Designing a nanobody against an XRE family regulator

The target is an XRE family transcriptional regulator from Chitinophagaceae, or possibly one domain of it. The binding site lies toward its N-terminus, where helices and loops present a mix of hydrophobic and charged side chains.

Target sequence: MNKEKRQKLIKQMIDKGDITLFKEIFDFYDITPVILHLKTNHATLTSHINNPSRLRMGKIISIADYFGVDDFKMITIVYNQIQAERKSKRRK

The binder is a nanobody of 116 residues, with three binding loops, CDR1 to CDR3, on a supporting framework.

Starting sequence: QVQLQESGGGLVQAGGSLRLSCVASGRIGYSYAHVWFRQAPGKERKFVAAIRGGATIYAESVKGRFTISRDNAKNTVHLQMNSLKPEDTAVYYCHSFDLDSDDDYWGKGTQVTVSS

Modelled complex:
């Protein structure tokens, strides 16, 4: 019950454009059920949250399916974070 | 057990400001997320703003006008609402939950009415 309501909140925030960066999902959503859904581990998913350029397309689509969001919206928020990190690295 | 109490609602003219507070009676840890929702009559409860640690998210309709903040020493979450519009009229609910558990707490709500 609470997990479903929390998934729905994340879905609404993505659909409305309130979440624009991939990592923002995990500021407000527990990583554990996503780990289980992807059949991965905590270290791997945490690494991808911090550096999403290593995410494969299949995992991005699986995360979109988990939250019930459009694939292209999920791809966009992953891309937004990759681009934000590229700008940060170029300045330093 | 945690109980949440909202305050700071009221009647205000369009363009005005209000500051909502949500006080928790009990232990609230670093992992807790705090969310403001609002509900207009006959409509679904809608997301307004969220804070957890140093991270904040705003609904697009309130971005730039509303600011969510947390006072850890007073166990209080605030919503500063500026440039209020009639469409902001709603009951505002404070919601807190722990990402690591099924703990899920709601306040009773505070009415905000913005007149034109």
């Amino acid at each position: 019950m609470n997990k479903e309501k929390r998934q729905k909140l994340i879905k609404q925030m993505i659909d409305k454009g309130d979440i624009t960066l991939f990592k923002e999902i995990f500021d407000f959503y527990d990583i554990t059920p996503v780990i289980l859904h992807l059949k991965t581990n905590h270290a791997t998913l945490t690494s991808h949250i911090n550096n999403p350029s290593r995410l494969r397309m299949g995992k991005i689509i699986s995360i979109a399916d988990y939250f019930g969001v459009d694939d292209f919206k999920m791809i966009t928020i992953v891309y937004n974070q990759i681009q934000a990190e590229r700008k940060s690295k170029r300045r330093k | 057990q945690v109980q949440l109490q909202e305050s700071g609602g009221g009647l205000v003219q369009a363009g005005g400001s209000l500051r909502l507070s949500c006080v928790a009676s009990g232990r609230i840890g670093y992992s807790y997320a705090h969310v403001w929702f609002r509900q207009a009559p006959g409509k679904e409860r809608k997301f307004v703003a969220a804070i957890r640690g140093g991270a904040t998210i705003y609904a697009e309709s309130v971005k730039g006008r509303f600011t969510i903040s947390r006072d850890n020493a007073k166990n209080t979450v605030h919503l500063q609402m500026n440039s209020l519009k009639p469409e902001d009229t709603a009951v505002y609910y404070c919601h807190s939950f722990d990402l690591d558990s099924d703990d899920d707490y709601w306040g009773k709500g505070t009415q905000v009415t913005v007149s034109s």

Nothing here has been measured: both the structures and the outcomes are computed predictions. Numbering runs sequentially along each chain and follows no antibody scheme. Every target residue named below is numbered 32 or lower, and every binder residue 33 or higher.

At the start, the binder's framework rests on the target's Leu9, Met13 and Asp18, CDR2 gathers around Phe28, and CDR3 runs past Arg6. Each variant is built on the best design so far, and its mutations are kept only if it improves on that design.

In the binder, Ile51 of CDR2 grazes the target's Phe28, and Phe97 of CDR3 packs against Arg6. Is a variant with Ile51Val and Phe97Lys predicted to bind less well than the starting design? Yes, far less well. No reliable bound arrangement emerges. Lysine would put a positive charge beside Arg6, a plausible problem, though the two mutations cannot be separated.

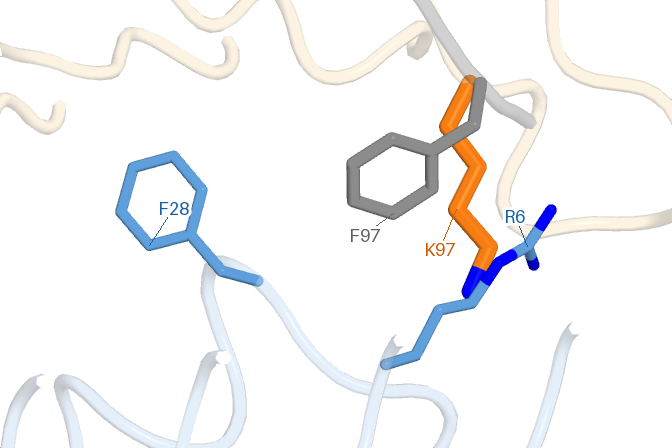
Phe97Lys laid onto the earlier pose near Arg6 and Phe28, with the old side chain gray, the new one orange and target residues blue. Only one of the repeated predictions is pictured each time, with dashes for its possible hydrogen bonds; the text follows the consensus of the predictions, so the two can differ.

The binder's Arg52 hydrogen-bonds to the backbone of the target's Asp27 and lies against Phe28. Are Arg52Lys and Phe97Ser, which replaces the ring next to Arg6, good or bad for predicted binding? Very bad. The complex is again too uncertain to read. Lysine lacks arginine's flat tip and serine is tiny, so both may offer less surface for packing.

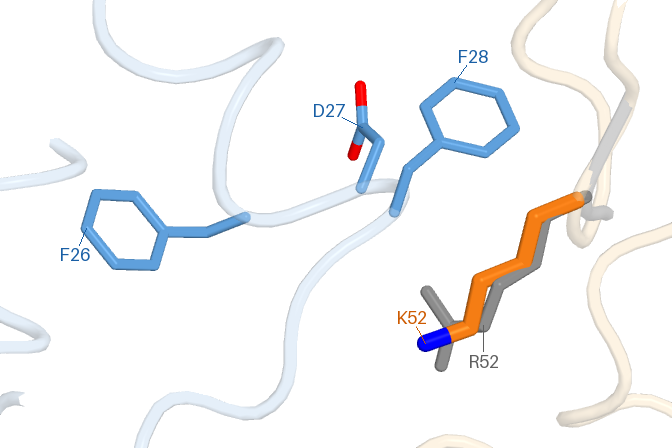
Arg52Lys laid onto the earlier pose, beside the target's Phe26, Asp27 and Phe28.

Next to Phe97, the binder's Asp98 makes a backbone hydrogen bond to the target's Arg6, and Leu99 packs on Phe28 and Tyr29. Do Phe97Tyr, Asp98Trp and Leu99Phe hurt predicted binding? Yes, badly. Yet Tyr97 adds contact with Leu9 and a hydrogen bond to the Phe28 backbone, Phe99 reaches Arg6 and Asp30, and the binder's Asp104 pairs with Lys5. These gains do not explain the loss.

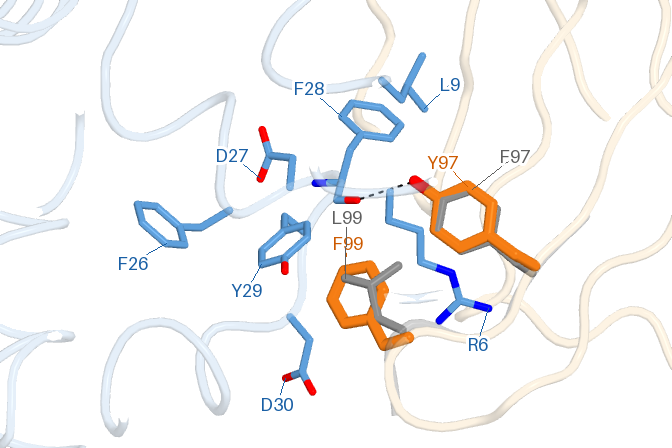
Leu99Phe and Phe97Tyr among target residues including Arg6, Leu9, Phe28 and Tyr29.

What do Arg52Gly and Leu99His, both at binder positions that touch the target's Phe28, do to modelled binding? They impair it severely, leaving no dependable pose. Glycine removes the side chain that reaches Asp27, and histidine is more polar than leucine, so either could loosen the hold on this aromatic patch.

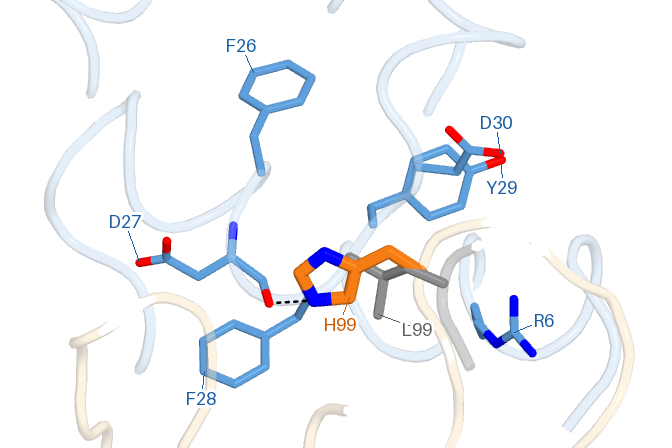
Leu99His near the target's Arg6, Phe28, Tyr29 and Asp30.

The binder's Ala59 just brushes the target's Asp18, while Asp103 has a backbone hydrogen bond to Arg6. Do Ala59Phe and Asp103Glu sacrifice predicted binding strength? Yes, a great deal. With no trustworthy complex to inspect, one guess is that a large ring does not fit where alanine sits.

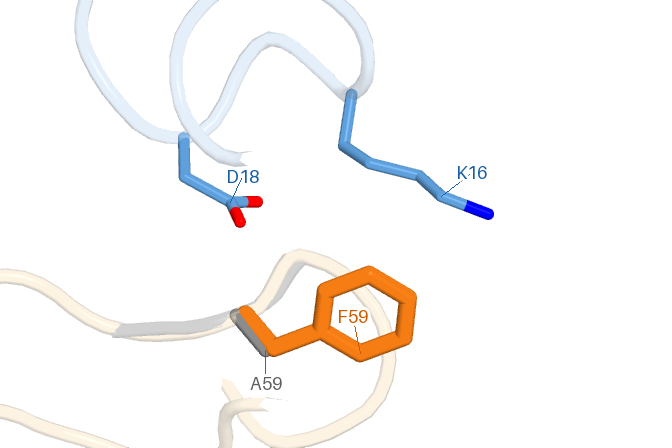
Ala59Phe laid onto the earlier pose, near the target's Lys16 and Asp18.

Arg52Asn shortens the binder side chain that meets Asp27 and Phe28, and Asp104Glu lengthens one that skims Asn2 and Arg6. Is the computed result a gain, a loss or no change? A loss. Asn52 preserves arginine's contacts and Glu104 forms a salt bridge with the target's Lys5, but Ala55 leaves Phe28 and Asp102 loses its backbone bond to Asn2. The salt bridge apparently cannot make up for the other changes.

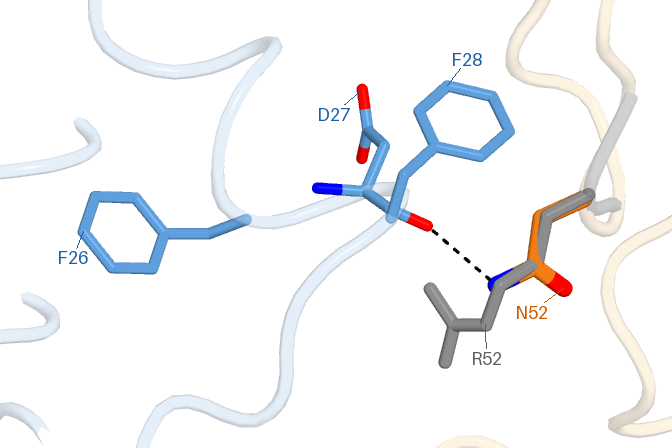
Arg52Asn beside the target's Phe26, Asp27 and Phe28.

The binder's Ile57 nestles among the target's Met13, Asp18, Ile19, Glu24 and Phe28. Is Ile57Leu, paired with Asp98Asn at a backbone link to Arg6, expected to bind less well? No, about as well. Leu57 keeps Met13, Ile19 and Phe28, although Ala55 slips off Phe28. Asn98 retains the link, as one might expect of a bond made through the backbone.

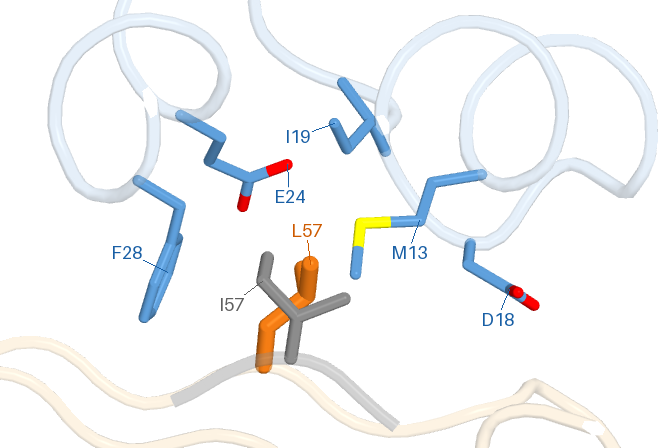
Ile57Leu with the target's Met13, Asp18, Ile19, Glu24 and Phe28.

Are Ile51Thr, at the fringe of the target's Phe28, and Asp103Glu, at another backbone link to Arg6, good or bad for predicted binding? Neither. Both new residues behave like the old, though Ala55 again loses Phe28. Since Asp103Glu is tolerated here, Ala59Phe becomes the likelier cause of that earlier pair's loss.

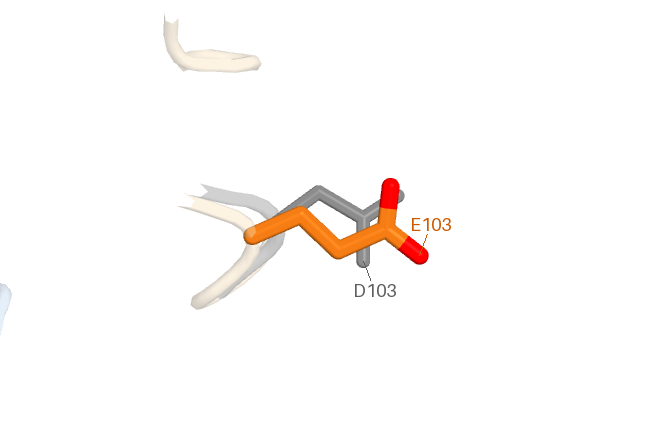
Asp103Glu, with no target residue close enough to be drawn.

The binder's Ala55 sits against the target's Asp27 and Phe28, and Asp102 has a backbone hydrogen bond to Asn2. Do Ala55Leu and Asp102Tyr hurt modelled binding? Yes, greatly, and the nanobody finds no convincing placement. Both side chains grow, so crowding is possible at either site.

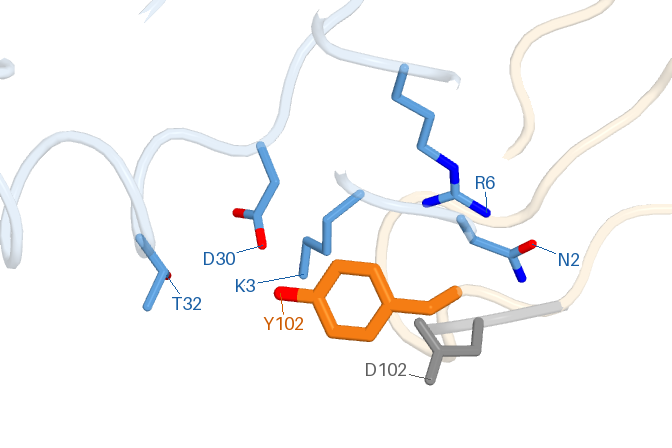
Asp102Tyr laid onto the earlier pose, near target residues including Asn2, Arg6 and Asp30.

The binder's Asp100 lies close to the target's Asp30, and Asp98 bonds to Arg6 through the backbone. What do Asp98His and Asp100Ser do to predicted binding? They enhance it, and this variant becomes the best design so far. His98 keeps the backbone bond, Ser100 only grazes Arg6 and Asp30, and Leu99 now bonds to Arg6 and packs on Asp30. Relief of repulsion between the neighboring acids may let the loop settle, although neither mutation is tested alone.

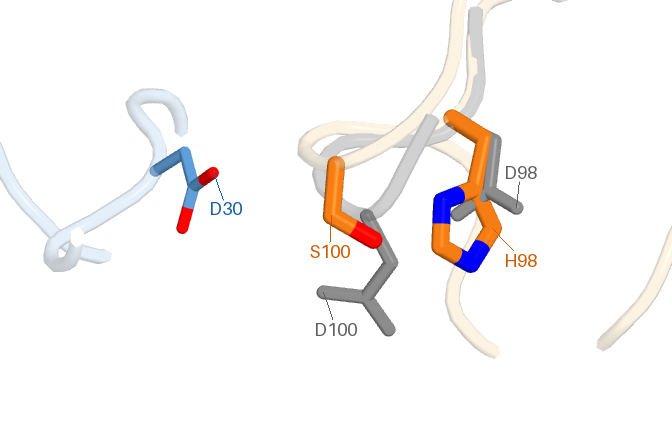
Asp98His and Asp100Ser, with the target's Asp30.

Ala55Gly and Ile57Leu alter two binder residues that pack on the target's Phe28, while Asp104Glu alters a faint contact with Asn2 and Arg6. Do they sacrifice predicted strength? Yes, heavily. Leu57 keeps all of isoleucine's partners, but Gly55 scarcely reaches Asp27 and Phe28, framework Phe47 loses Leu9, and Asp102 loses its bond to Asn2. Because Ile57Leu was tolerated before, the missing methyl at 55 is a reasonable suspect.

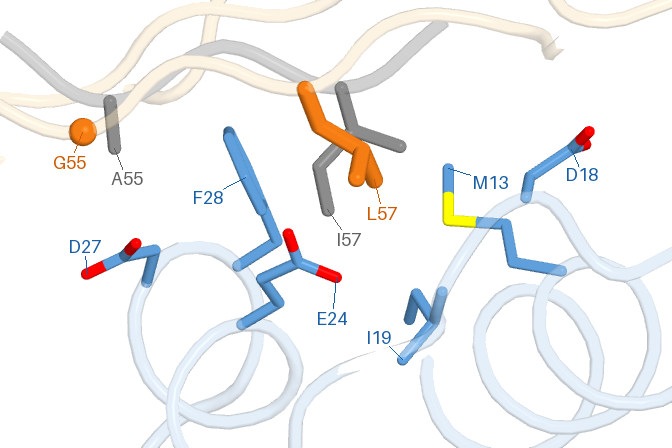
Ile57Leu and Ala55Gly near target residues including Met13, Ile19, Asp27 and Phe28.

Ile57Ala trims the binder side chain spanning the target's Met13 to Phe28, and comes with Asp104Glu at the edge near Asn2. Is a gain, a loss or no change predicted? A large loss. Ala57 holds only Phe28, Ala55 leaves that ring, and Leu99 leaves Asp30. Glu104 pairs with Lys5 and Phe97 reaches Leu9, but this seems poor compensation for emptying a hydrophobic patch.

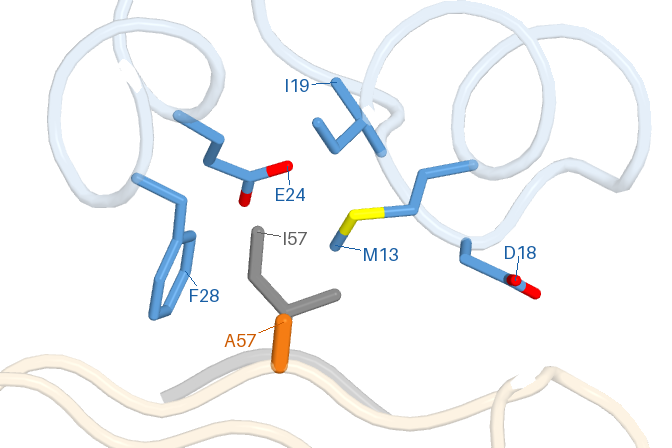
Ile57Ala with the target's Met13, Asp18, Ile19, Glu24 and Phe28.

The binder's Ile51 and Thr56 hardly touch the target's Phe28, whereas Leu99 engages Arg6, Phe28, Tyr29 and Asp30. Is a variant with Ile51Met, Thr56Gln and Leu99Trp predicted to bind less well? Yes, much less well, with no credible pose. Tryptophan may be too bulky at 99, but the other mutations could contribute.

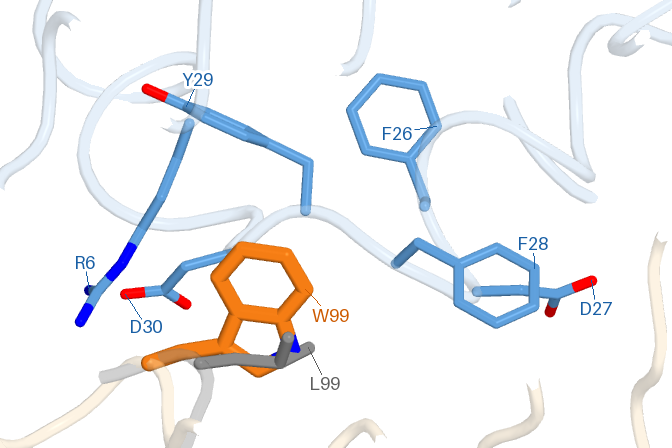
Leu99Trp near the target's Arg6, Phe28, Tyr29 and Asp30.

The binder's Thr56 and Tyr58 lightly touch the target's Phe28 and Asp18 respectively, and Phe97 packs on Arg6. Are Thr56Ile, Tyr58His and Phe97Tyr good or bad for computed binding? Good, and all three are carried forward. Tyr97 stays on Arg6 and hydrogen-bonds to the Phe28 backbone, while Ile56 has no steady contact and His58 remains marginal. Ala33 of CDR1 packs on Phe28, and Ile57 loses Ile19. The new hydroxyl is an appealing explanation, but its bond also appeared in the poor variant with Trp98 and Phe99, so it guarantees nothing.

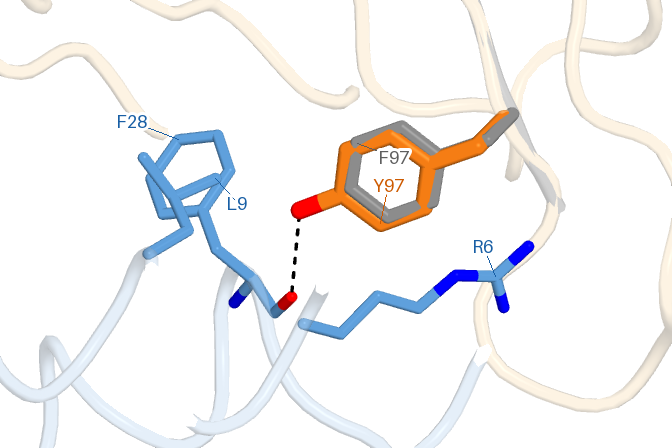
Phe97Tyr with the target's Arg6, Leu9 and Phe28.

The binder's Asp104 now packs on and hydrogen-bonds to the target's Asn2, while Ser100 skims Arg6 and Asp30. Do Ser100Ala and Asp104Glu hurt predicted binding? No, it is essentially unchanged. Ala100 sits much as serine does, and Glu104 makes no lasting contact, suggesting that the Asn2 bond is dispensable.

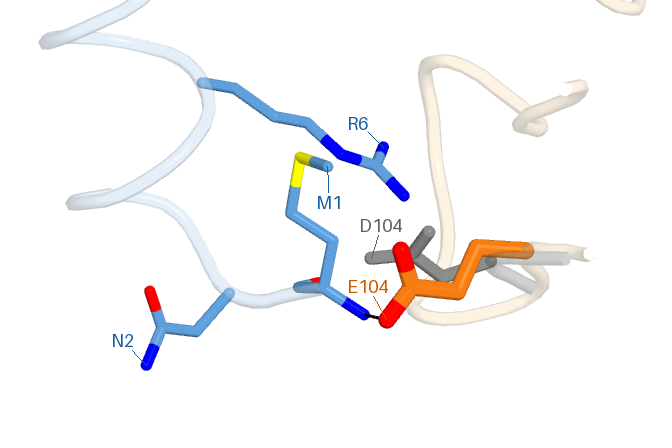
Asp104Glu near the target's Met1, Asn2 and Arg6.

In the binder, Ile57 covers the target's Met13, Asp18, Glu24 and Phe28, Tyr97 links Arg6 and Phe28, and Asp102 brushes Met1, Asn2 and Arg6. What do Ile57Val, Tyr97Leu and Asp102His do to expected binding? They impair it sharply. Val57 loses Glu24, and Leu97 cannot bond to Phe28. His102 engages Arg6 and Asp104 shifts toward Met1, but the losses at the center probably matter more.

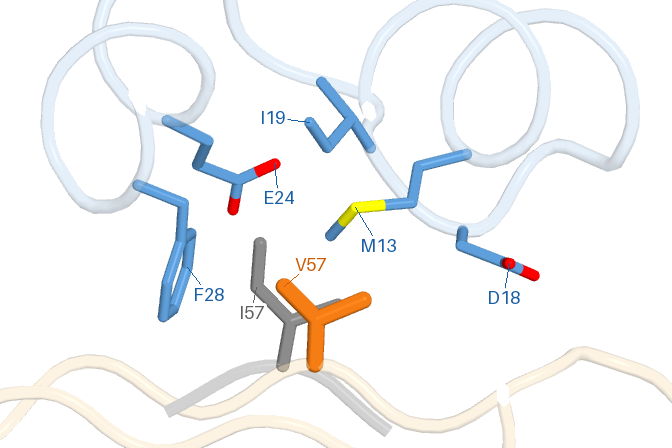
Ile57Val with the target's Met13, Asp18, Ile19, Glu24 and Phe28.

The binder's Ala50 packs on the target's Phe28, and Asp102 lies loosely by the N-terminus. Do Ala50Leu and Asp102Thr sacrifice predicted strength? Yes, a lot. Thr102 stays peripheral, while Leu50 reaches Met13 as well and Ala33 loses Phe28. The larger side chain may disturb the fit around that ring.

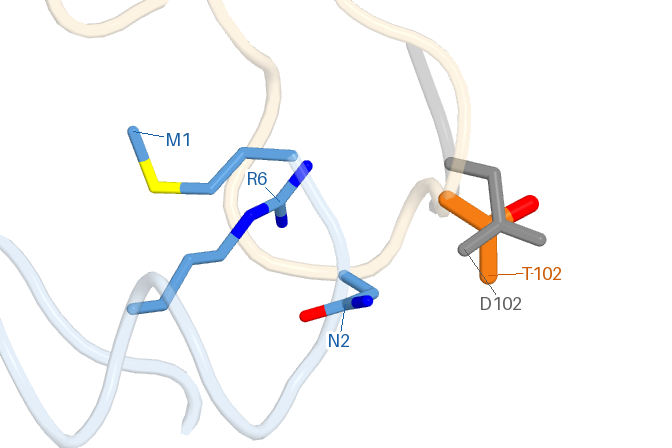
Asp102Thr near the target's Met1, Asn2 and Arg6.

Tyr97Arg and Asp103Asn replace the binder's ring against the target's Arg6 and an acid whose backbone bonds to it. Is the modelled result a gain, a loss or no change? A large loss. Arg97 puts like charges together and gives up the Phe28 bond, and Asn103 hardly reaches Arg6. Phe47, Leu99 and Asp104 also shed contacts. Repulsion would fit both this result and the one with lysine at 97.

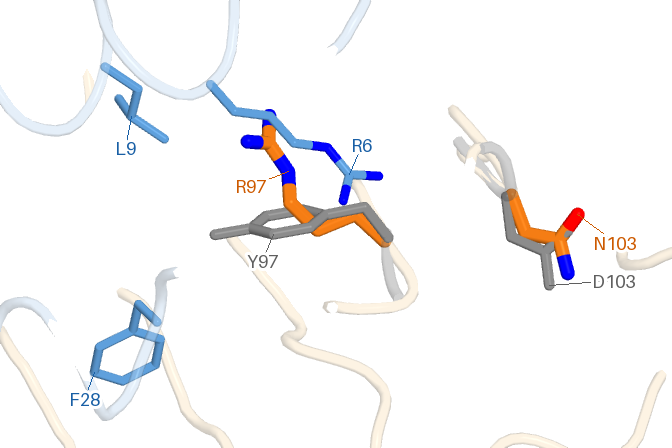
Tyr97Arg and Asp103Asn with the target's Arg6, Leu9 and Phe28.

The binder's Leu99 lies on the target's Phe28, Tyr29 and Asp30, and both it and Asp103 have backbone bonds to Arg6. Is a variant with Leu99Ile and Asp103Leu predicted to bind less well? No, just about as well. Those contacts all survive, though Asp104 stops packing on Asn2. Isoleucine is evidently a close enough match at 99, and 103 seems not to need its charge.

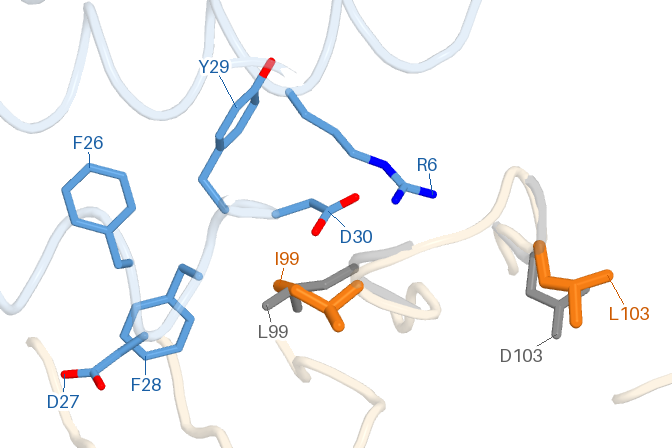
Leu99Ile and Asp103Leu, with target residues including Arg6, Phe28, Tyr29 and Asp30.

The best design overall carries Thr56Ile, Tyr58His, Phe97Tyr, Asp98His and Asp100Ser. It is predicted to bind far better than the starting design, with a confidently modelled interface.

Final sequence: QVQLQESGGGLVQAGGSLRLSCVASGRIGYSYAHVWFRQAPGKERKFVAAIRGGAIIHAESVKGRFTISRDNAKNTVHLQMNSLKPEDTAVYYCHSYHLSSDDDYWGKGTQVTVSS

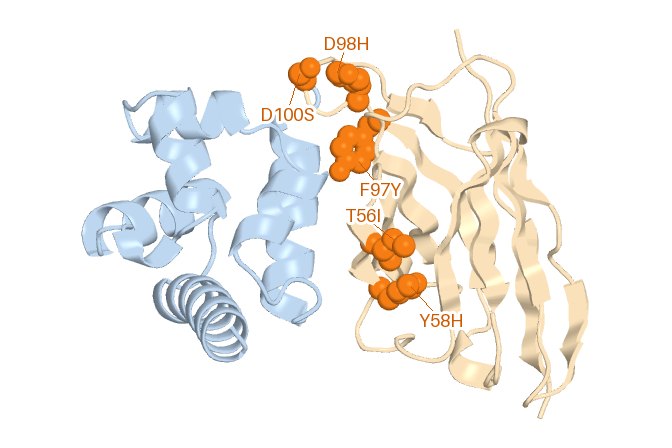
The final complex, with the target pale blue, the binder pale orange and side chains that differ from the start as orange spheres.

The predictions favor a close fit around the target's Phe28: alanine at binder positions 33, 50 and 55, arginine at 52, and isoleucine or leucine at 57 and 99. Framework Phe37 and Phe47 cover Leu9, with Phe47 extending to Met13. Along the target's Arg6, they favor an aromatic ring at 97, tyrosine in the best design, and backbone hydrogen bonds from 98, 99, 101 and 103, with some freedom of side chain at 98 and 103. A small neutral residue suits 100, beside Asp30.

Since mutations always come in groups, the warnings are inferences. The predictions argue against positive charge at 97, an acid at 100, smaller residues at 52, 55 or 57, added bulk at 50, 55, 59 or 99, and replacing Asp102. They also give no reason to trade central packing for a salt bridge at the rim.